# Side-chain recognition between a nanobody and a Dabb family protein

The target was a Dabb family protein from Eubacteriales. Its binding site was largely helical, with adjoining loops and strands.

Target sequence: MVRHIVLWSLEGNLTKQEKKETAGKIKELLEPIKEKVPGAVKVEVIINELDSSNRDVALISEFTDTEALAAYQVHPDHLAAKEYIGSVAGNRACLDYEY

Starting nanobody (VHH) sequence: EVQLVESGGGVVQPGGSLRLSCAASGFTFSMGYMYWYRQAAGIERELIASISSRGFTNYVDSVKGRFTISRDNSENTMYLQMNSLRAEDTGLYYCAKLEVVPGRPGYGGYGGVKVWGQGTLVTVSS

This is the structural model for those sequences.
């Protein structure tokens, strides 16, 4: 099993409501990909609601193996989502681990 | 060098069936993650079905219930069984293999390159 964890900050001088809307669109683009990639077990987008966080959005995802993670990352819907995310987000961190 | 050779395309009447094959060779470890794509005239190549190394499958809605992707790892061959064919299914059908590569340093994740076959033509007409 492989976990893929990504954190982003939303760029620009966004209001709290604008951040929720932008993060909501990221969620709508990424979460359905779980059902389209054989071996994707979990694809969950977390929208920050606490002042203690230093990031605005997280992806928490799980795959059967590294090949399934690679298949997810190259899926056409993921490539489209990555283009949108690149236009609205930065400060990216990523942690992948096997368990 | 990875090579993929599609076969089984042809002319068929609406409601008919065809079975496509993709023979794979030249890989180091295994056939791996495999795909079927199709391309109609004037349209970009679209993913229609995928199969993991372990046999998990996925289909786009337009082919779900009519097409079945399968694999025979001992023969290094992938198949696409196409039933209830429609005129809209006319096009070039390509198989593809995922070659997994490391992600960029400092970015994380994986990359992948698709290796493509030459395509086999399917024509559905009365």
């Amino acid at each position: 099993m492989v976990r893929h964890i990504v954190l982003w900050s939303l760029e620009g001088n966004l209001t709290k409501q604008e951040k929720k809307e932008t993060a909501g669109k990221i969620k709508e683009l990424l979460e359905p990909i779980k059902e389209k990639v054989p071996g994707a077990v979990k694809v969950e987008v977390i929208i920050n609601e606490l002042d203690s966080s230093n990031r605005d959005v997280a992806l928490i995802s799980e795959f059967t193996d590294t090949e399934a993670l690679a298949a997810y990352q190259v899926h056409p819907d993921h490539l489209a989502a990555k283009e949108y995310i690149g236009s609205v987000a930065g400060n990216r961190a990523c942690l992948d681990y096997e368990y | 060098e990875v090579q993929l050779v599609e076969s089984g395309g042809g002319v068929v009447q609406p409601g008919g069936s065809l079975r496509l094959s993709c023979a794979a060779s030249g890989f180091t470890f295994s056939m791996g993650y495999m795909y079927w794509y199709r391309q109609a005239a004037g349209i970009e190549r679209e993913l229609i079905a995928s199969i993991s190394s372990r046999g998990f499958t996925n289909y786009v809605d337009s082919v779900k219930g009519r097409f079945t992707i399968s694999r025979d790892n001992s023969e290094n061959t992938m198949y696409l069984q196409m039933n209830s064919l429609r005129a809209e299914d006319t096009g070039l059908y390509y198989c593809a293999k995922l070659e997994v590569v490391p992600g960029r340093p400092g970015y994380g994740g994986y990359g992948g390159v698709k290796v493509w076959g030459q395509g086999t033509l399917v024509t559905v007409s009365s």

Numbering runs sequentially along each chain and follows no antibody scheme. All structures and binding changes were computed rather than measured, reflecting how a predictive model judged each variant's interface.

In the starting design, the binder's CDR1 and CDR2 loops gathered around target Pro38 and reached Asp65 and Glu67. CDR3 lay along the target helix bearing Ala70 and Ala71 and extended to Arg92 and Asp96.

## Trial 1: Y107P

Y107P, in CDR3, was expected to hurt binding, and the starting design remained the running best. The tyrosine had rested against target Lys82 and Arg92, with its backbone hydrogen-bonded to Arg92. The variant could not be placed reliably. Proline removes both the aromatic ring and the backbone NH while restricting the loop, and any of these may have mattered.

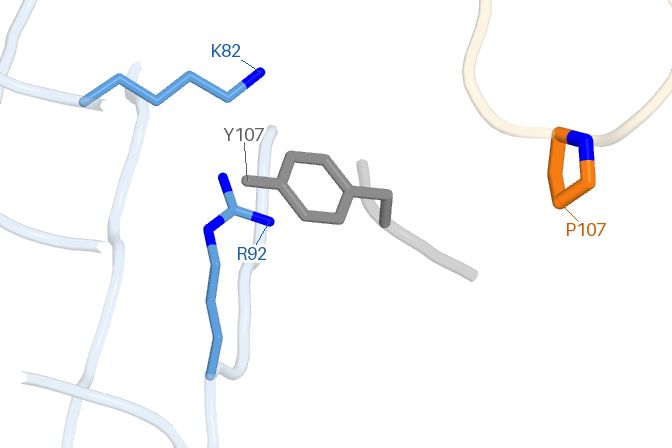
Y107P overlaid on the earlier pose, with the old side chain gray, the new one orange, and target Lys82 and Arg92 blue. Dashes in these pictures mark polar contacts in a single prediction; the text goes by what most predictions agree on, which may be fewer bonds.

## Trial 2: F56D

The CDR2 substitution F56D was expected to help and was carried forward. Phenylalanine had packed against target Pro38, which aspartate only grazed. Elsewhere, binder framework residue Leu47 met target Pro76, and binder Lys114 hydrogen-bonded to the backbone of target Val74. The smaller side chain may have let the nanobody settle toward that end of the site.

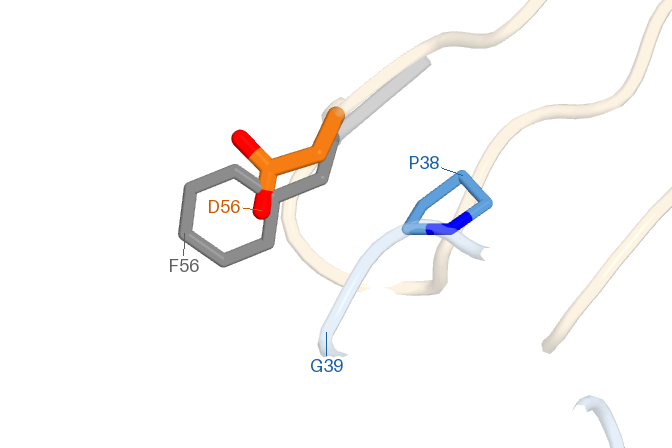
F56D beside target Pro38 and Gly39.

## Trial 3: Y33F/N58D

Y33F/N58D was expected to hurt and was set aside. In CDR1, Tyr33 had hydrogen-bonded to the backbone of target Pro38, while Asn58 in CDR2 did the same with target Glu35. Phenylalanine lacks the hydroxyl and aspartate the amide donor, so both bonds were plausibly at risk, although no dependable pose showed this.

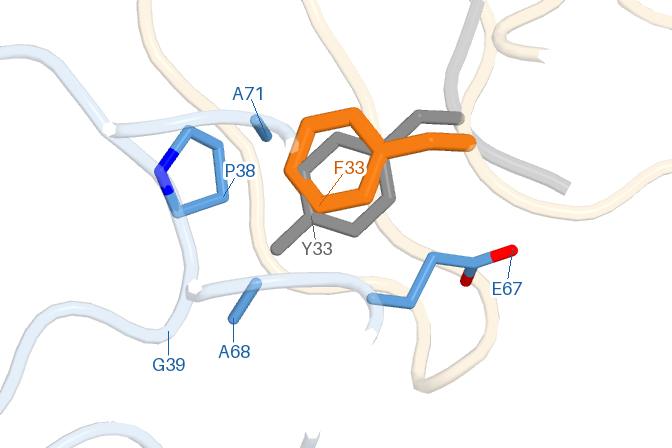
Y33F among target Pro38, Glu67, Ala68 and Ala71.

## Trial 4: Y35S/Y110L

Together, Y35S and Y110L were expected to hurt greatly, and neither was kept. Tyr35 in CDR1 had only brushed target Ala71 and Val74. Tyr110 in CDR3 had covered target Thr66, Leu69 and Ala70, with a backbone hydrogen bond to Gln73. The variant's placement was uncertain, perhaps because both replacements were too short to support the contact with this helix.

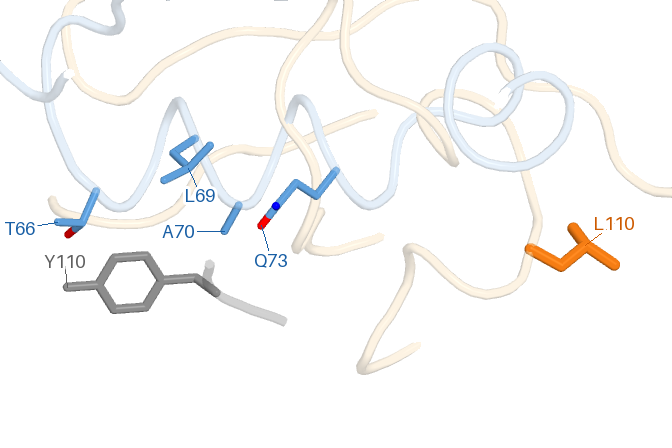
Y110L overlaid on the earlier pose, near target Thr66, Leu69, Ala70 and Gln73.

## Trial 5: Y35W/K114V

Y35W/K114V was expected to help, and the pair joined Asp56 in the running best. Tryptophan packed against target Ala71 and Val74, which tyrosine had hardly reached. In CDR3, Val114 traded lysine's hydrogen bond for packing on the same Val74. Better nonpolar coverage apparently outweighed the losses: binder Tyr107 and Gly109 gave up backbone bonds to target Arg92 and Asp96, and binder Tyr110 left target Leu69.

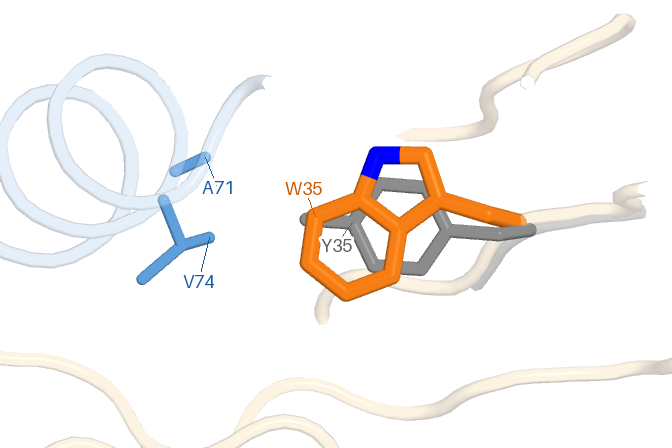
Y35W facing target Ala71 and Val74.

## Trial 6: W35Y/R54G

The reversion W35Y, paired with R54G, was expected to hurt, so Trp35 and Arg54 stayed. Tyrosine again only skimmed target Ala71 and Val74, and glycine removed the CDR2 salt bridge to target Asp65. Binder Leu47 also lost target His75. Gains elsewhere, including the bond from binder Tyr107 to target Arg92, did not compensate, and either substitution could have been responsible.

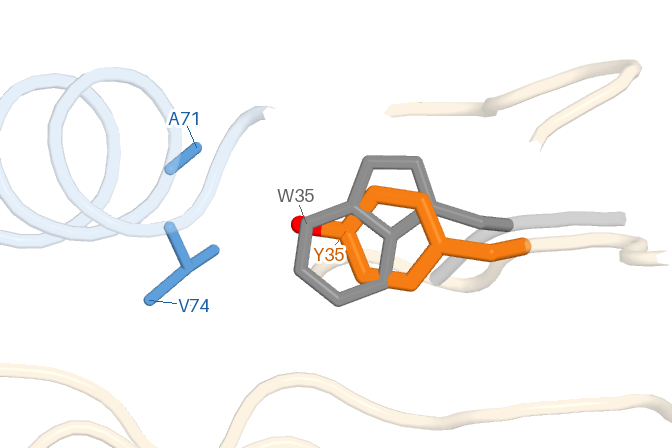
W35Y next to target Ala71 and Val74.

## Trial 7: S50R/Y107T

S50R/Y107T was expected to hurt severely and was dropped. Ser50 in CDR2 had sat against target Pro38, whereas binder Tyr107 by now made only glancing contact with target Arg92. No trustworthy complex emerged. Arginine may have crowded the proline, or the branched threonine may have disturbed CDR3.

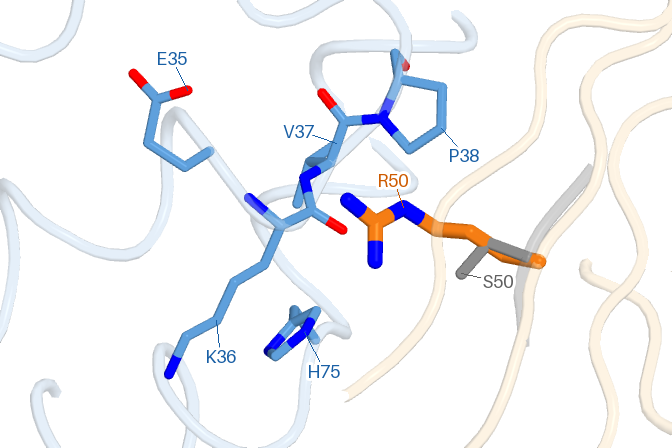
S50R overlaid on the earlier pose, near target Glu35 to Pro38 and His75.

## Trial 8: N58Q/Y110T

N58Q combined with Y110T was expected to hurt badly, leaving the running best unchanged. Binder Asn58 had bonded to the target's Glu35 backbone while touching Lys36 and Pro38, and binder Tyr110 had leaned on target Thr66. The new contacts could not be assigned. Glutamine's extra methylene might misplace the amide, and threonine offers much less reach than tyrosine.

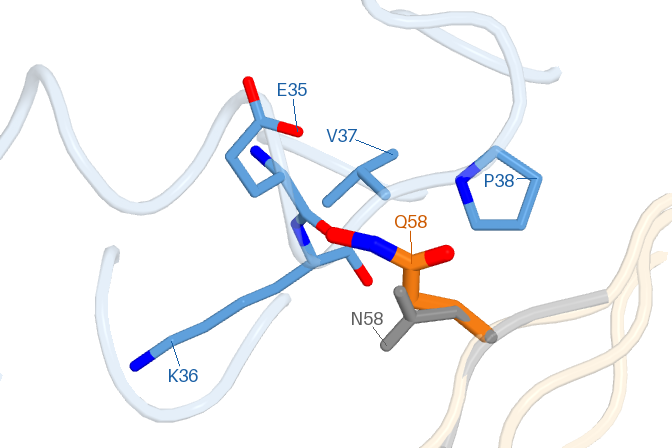
N58Q alongside target Glu35, Lys36, Val37 and Pro38.

## Trial 9: Y33R/P105E

Expected to hurt greatly, Y33R/P105E was discarded. Besides its hydrogen bond, binder Tyr33 had laid its ring against target Pro38, Glu67 and Ala71, while Pro105 in CDR3 had no lasting contact. The variant found no convincing orientation. A flexible, charged arginine probably replaced the ring poorly, though losing the proline could also have loosened CDR3.

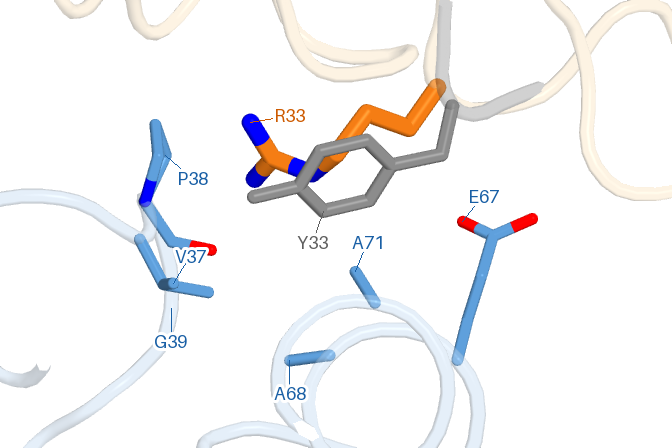
Y33R overlaid on the earlier pose, among target Pro38, Glu67, Ala68 and Ala71.

## Trial 10: N58S

N58S alone was expected neither to help nor to hurt, and Asn58 was retained. Serine still touched target Pro38 but lost Lys36 and the bond to Glu35. Meanwhile, binder Tyr107 and Gly109 regained their backbone bonds to target Arg92 and Asp96. The asparagine's hydrogen bond thus seemed dispensable, at least when others formed.

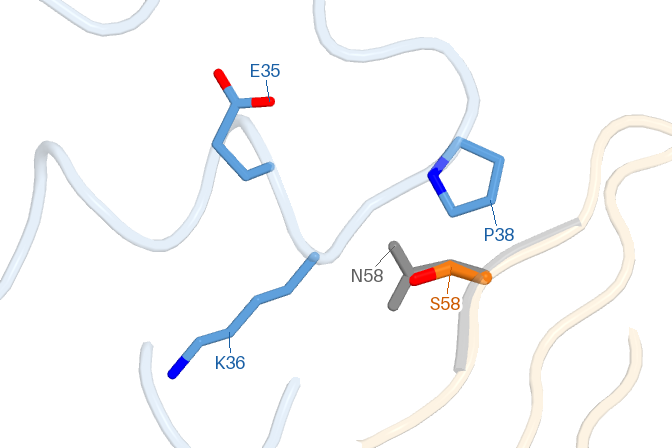
N58S near target Glu35, Lys36 and Pro38.

## Trial 11: S50W/R54Q

The CDR2 pair S50W/R54Q was expected to hurt sharply and was not adopted. A bulky indole replaced the serine beside target Pro38, and glutamine removed the charge that had paired with target Asp65. With no reliable structure, crowding and loss of the salt bridge both remained possible explanations.

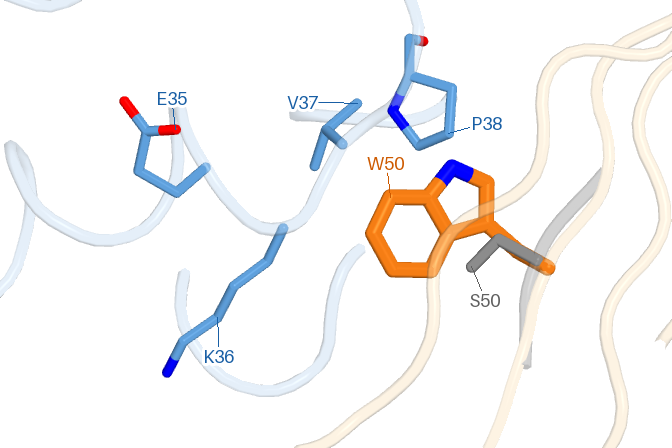
S50W overlaid on the earlier pose, beside target Glu35 to Pro38.

## Trial 12: F29I/D56R

F29I/D56R was expected to hurt, and the running best stood. Neither residue at CDR1 position 29 engaged the target steadily. Binder Arg56 packed against target Pro38 more than aspartate had, so the contacts did not explain the decline. As with phenylalanine earlier, a large residue here accompanied the poorer prediction.

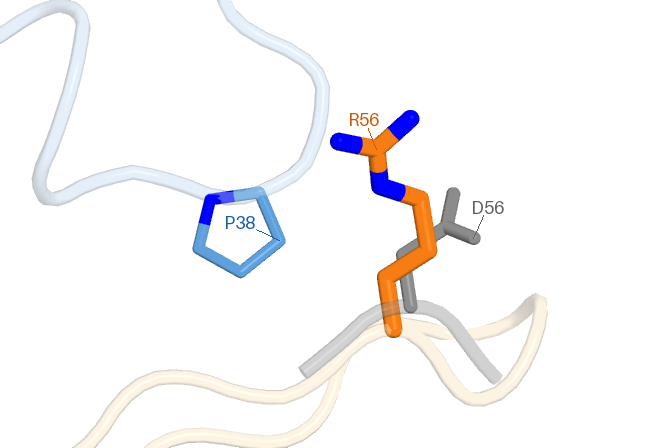
D56R beside target Pro38.

## Trial 13: S53H/G112D

S53H and G112D were together expected to hurt substantially and went no further. Ser53 in CDR2 had hydrogen-bonded to target Glu67, and Gly112 in CDR3 had just reached target Val74. The variant's binding mode was unresolved. Histidine may have been too large for serine's role, and aspartate may have brought a charge too near the nonpolar valine.

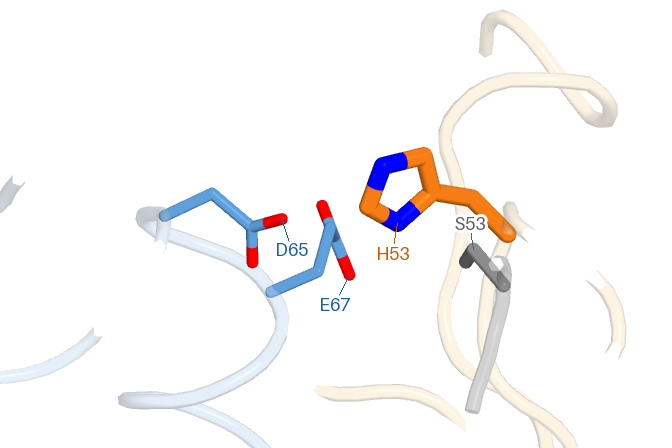
S53H near target Asp65 and Glu67.

## Trial 14: V100L/Y110Q

The CDR3 pair V100L/Y110Q was expected to help and entered the running best. Leucine kept valine's contact with target Glu67. Where Tyr110 had packed only on target Thr66, glutamine also reached Leu69 and Ala70, and its backbone bonded to Gln73. Binder Tyr107 and Gly109 recovered their bonds to target Arg92 and Asp96, suggesting that the pair seated the whole loop better.

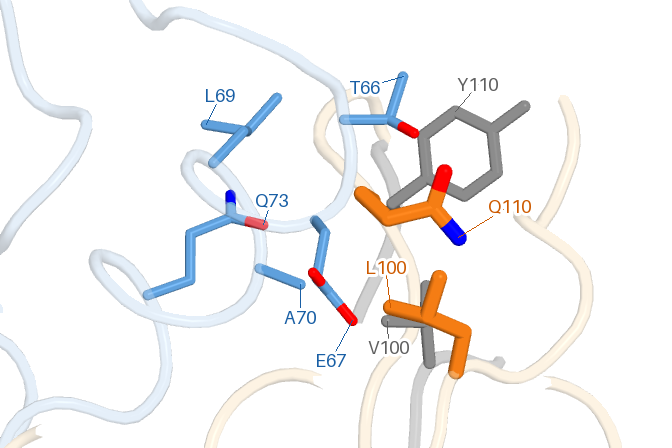
Y110Q and V100L along target Thr66, Glu67, Leu69, Ala70 and Gln73.

## Trial 15: W35F/V114L

W35F/V114L was expected to help, and both were carried forward. Phenylalanine made only faint contact with target Val74, but binder Leu114 maintained the packing there and binder Leu98 joined it. Binder Ser50 lost target Pro38, and binder Gln110 lost its bond to target Gln73. A smaller ring with a longer aliphatic partner may have shared the space around Val74 more comfortably.

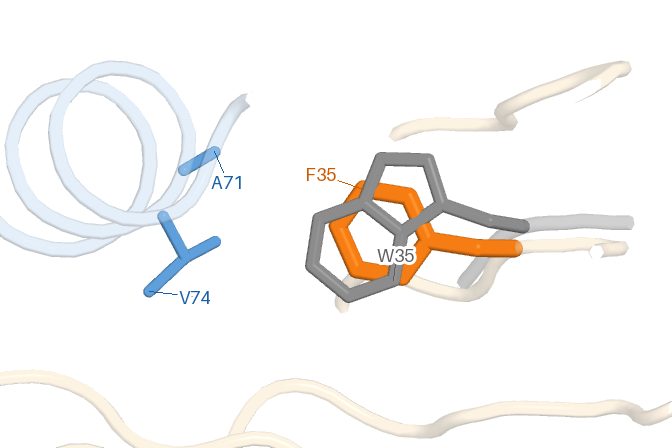
W35F facing target Ala71 and Val74.

## Trial 16: Y33H/N58D

Y33H/N58D was expected to hurt greatly and was not kept. Both new side chains preserved their predecessors' packing, but the hydrogen bonds to the target backbone at Pro38 and Glu35 disappeared. Binder Ser53 gained a backbone bond to target Glu67, and binder Arg54 re-formed its salt bridge with target Asp65, without offsetting the loss. Since N58S had been tolerated, the likelier causes were the missing tyrosine hydroxyl or aspartate's added charge.

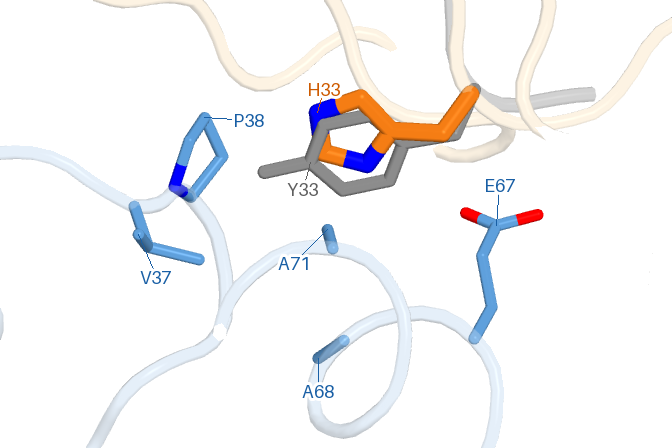
Y33H among target Val37, Pro38, Glu67, Ala68 and Ala71.

## The best design: Y35F/F56D/V100L/Y110Q/K114L

The design from trial 15 ranked highest, with a confidently modelled interface and far better predicted binding than the start.

Its sequence: EVQLVESGGGVVQPGGSLRLSCAASGFTFSMGYMFWYRQAAGIERELIASISSRGDTNYVDSVKGRFTISRDNSENTMYLQMNSLRAEDTGLYYCAKLELVPGRPGYGGQGGVLVWGQGTLVTVSS

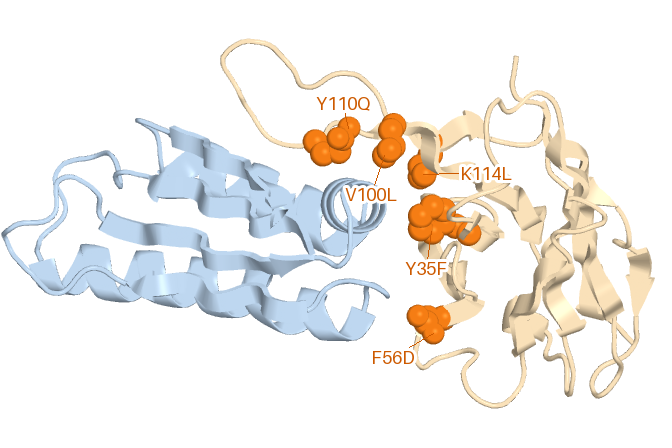
The whole complex, with the target pale blue, the binder pale orange, and side chains that differ from the start as orange spheres.

## What the target wants from a binder

Around target Pro38, the predictions favored a binder tyrosine at 33, supplying both a ring and a hydrogen bond. They also favored asparagine or serine at 58, aspartate over phenylalanine at 56, and serine at 53 to bond with target Glu67.

Along the target surface from Thr66 to Pro76, they favored nonpolar packing by binder leucines at 47, 98, 100 and 114, accompanied by Phe35 and Gln110. Beyond it, the backbone of binder Tyr107 and Gly109 engaged target Arg92 and Asp96.

The predictions disfavored proline at binder position 107, along with variants that replaced Tyr33 or Arg54, enlarged 50 or 53, placed aspartate at 58 or 112, or put leucine or threonine at 110. Apart from the proline, these cautions came from paired substitutions, so each residue's share remained uncertain.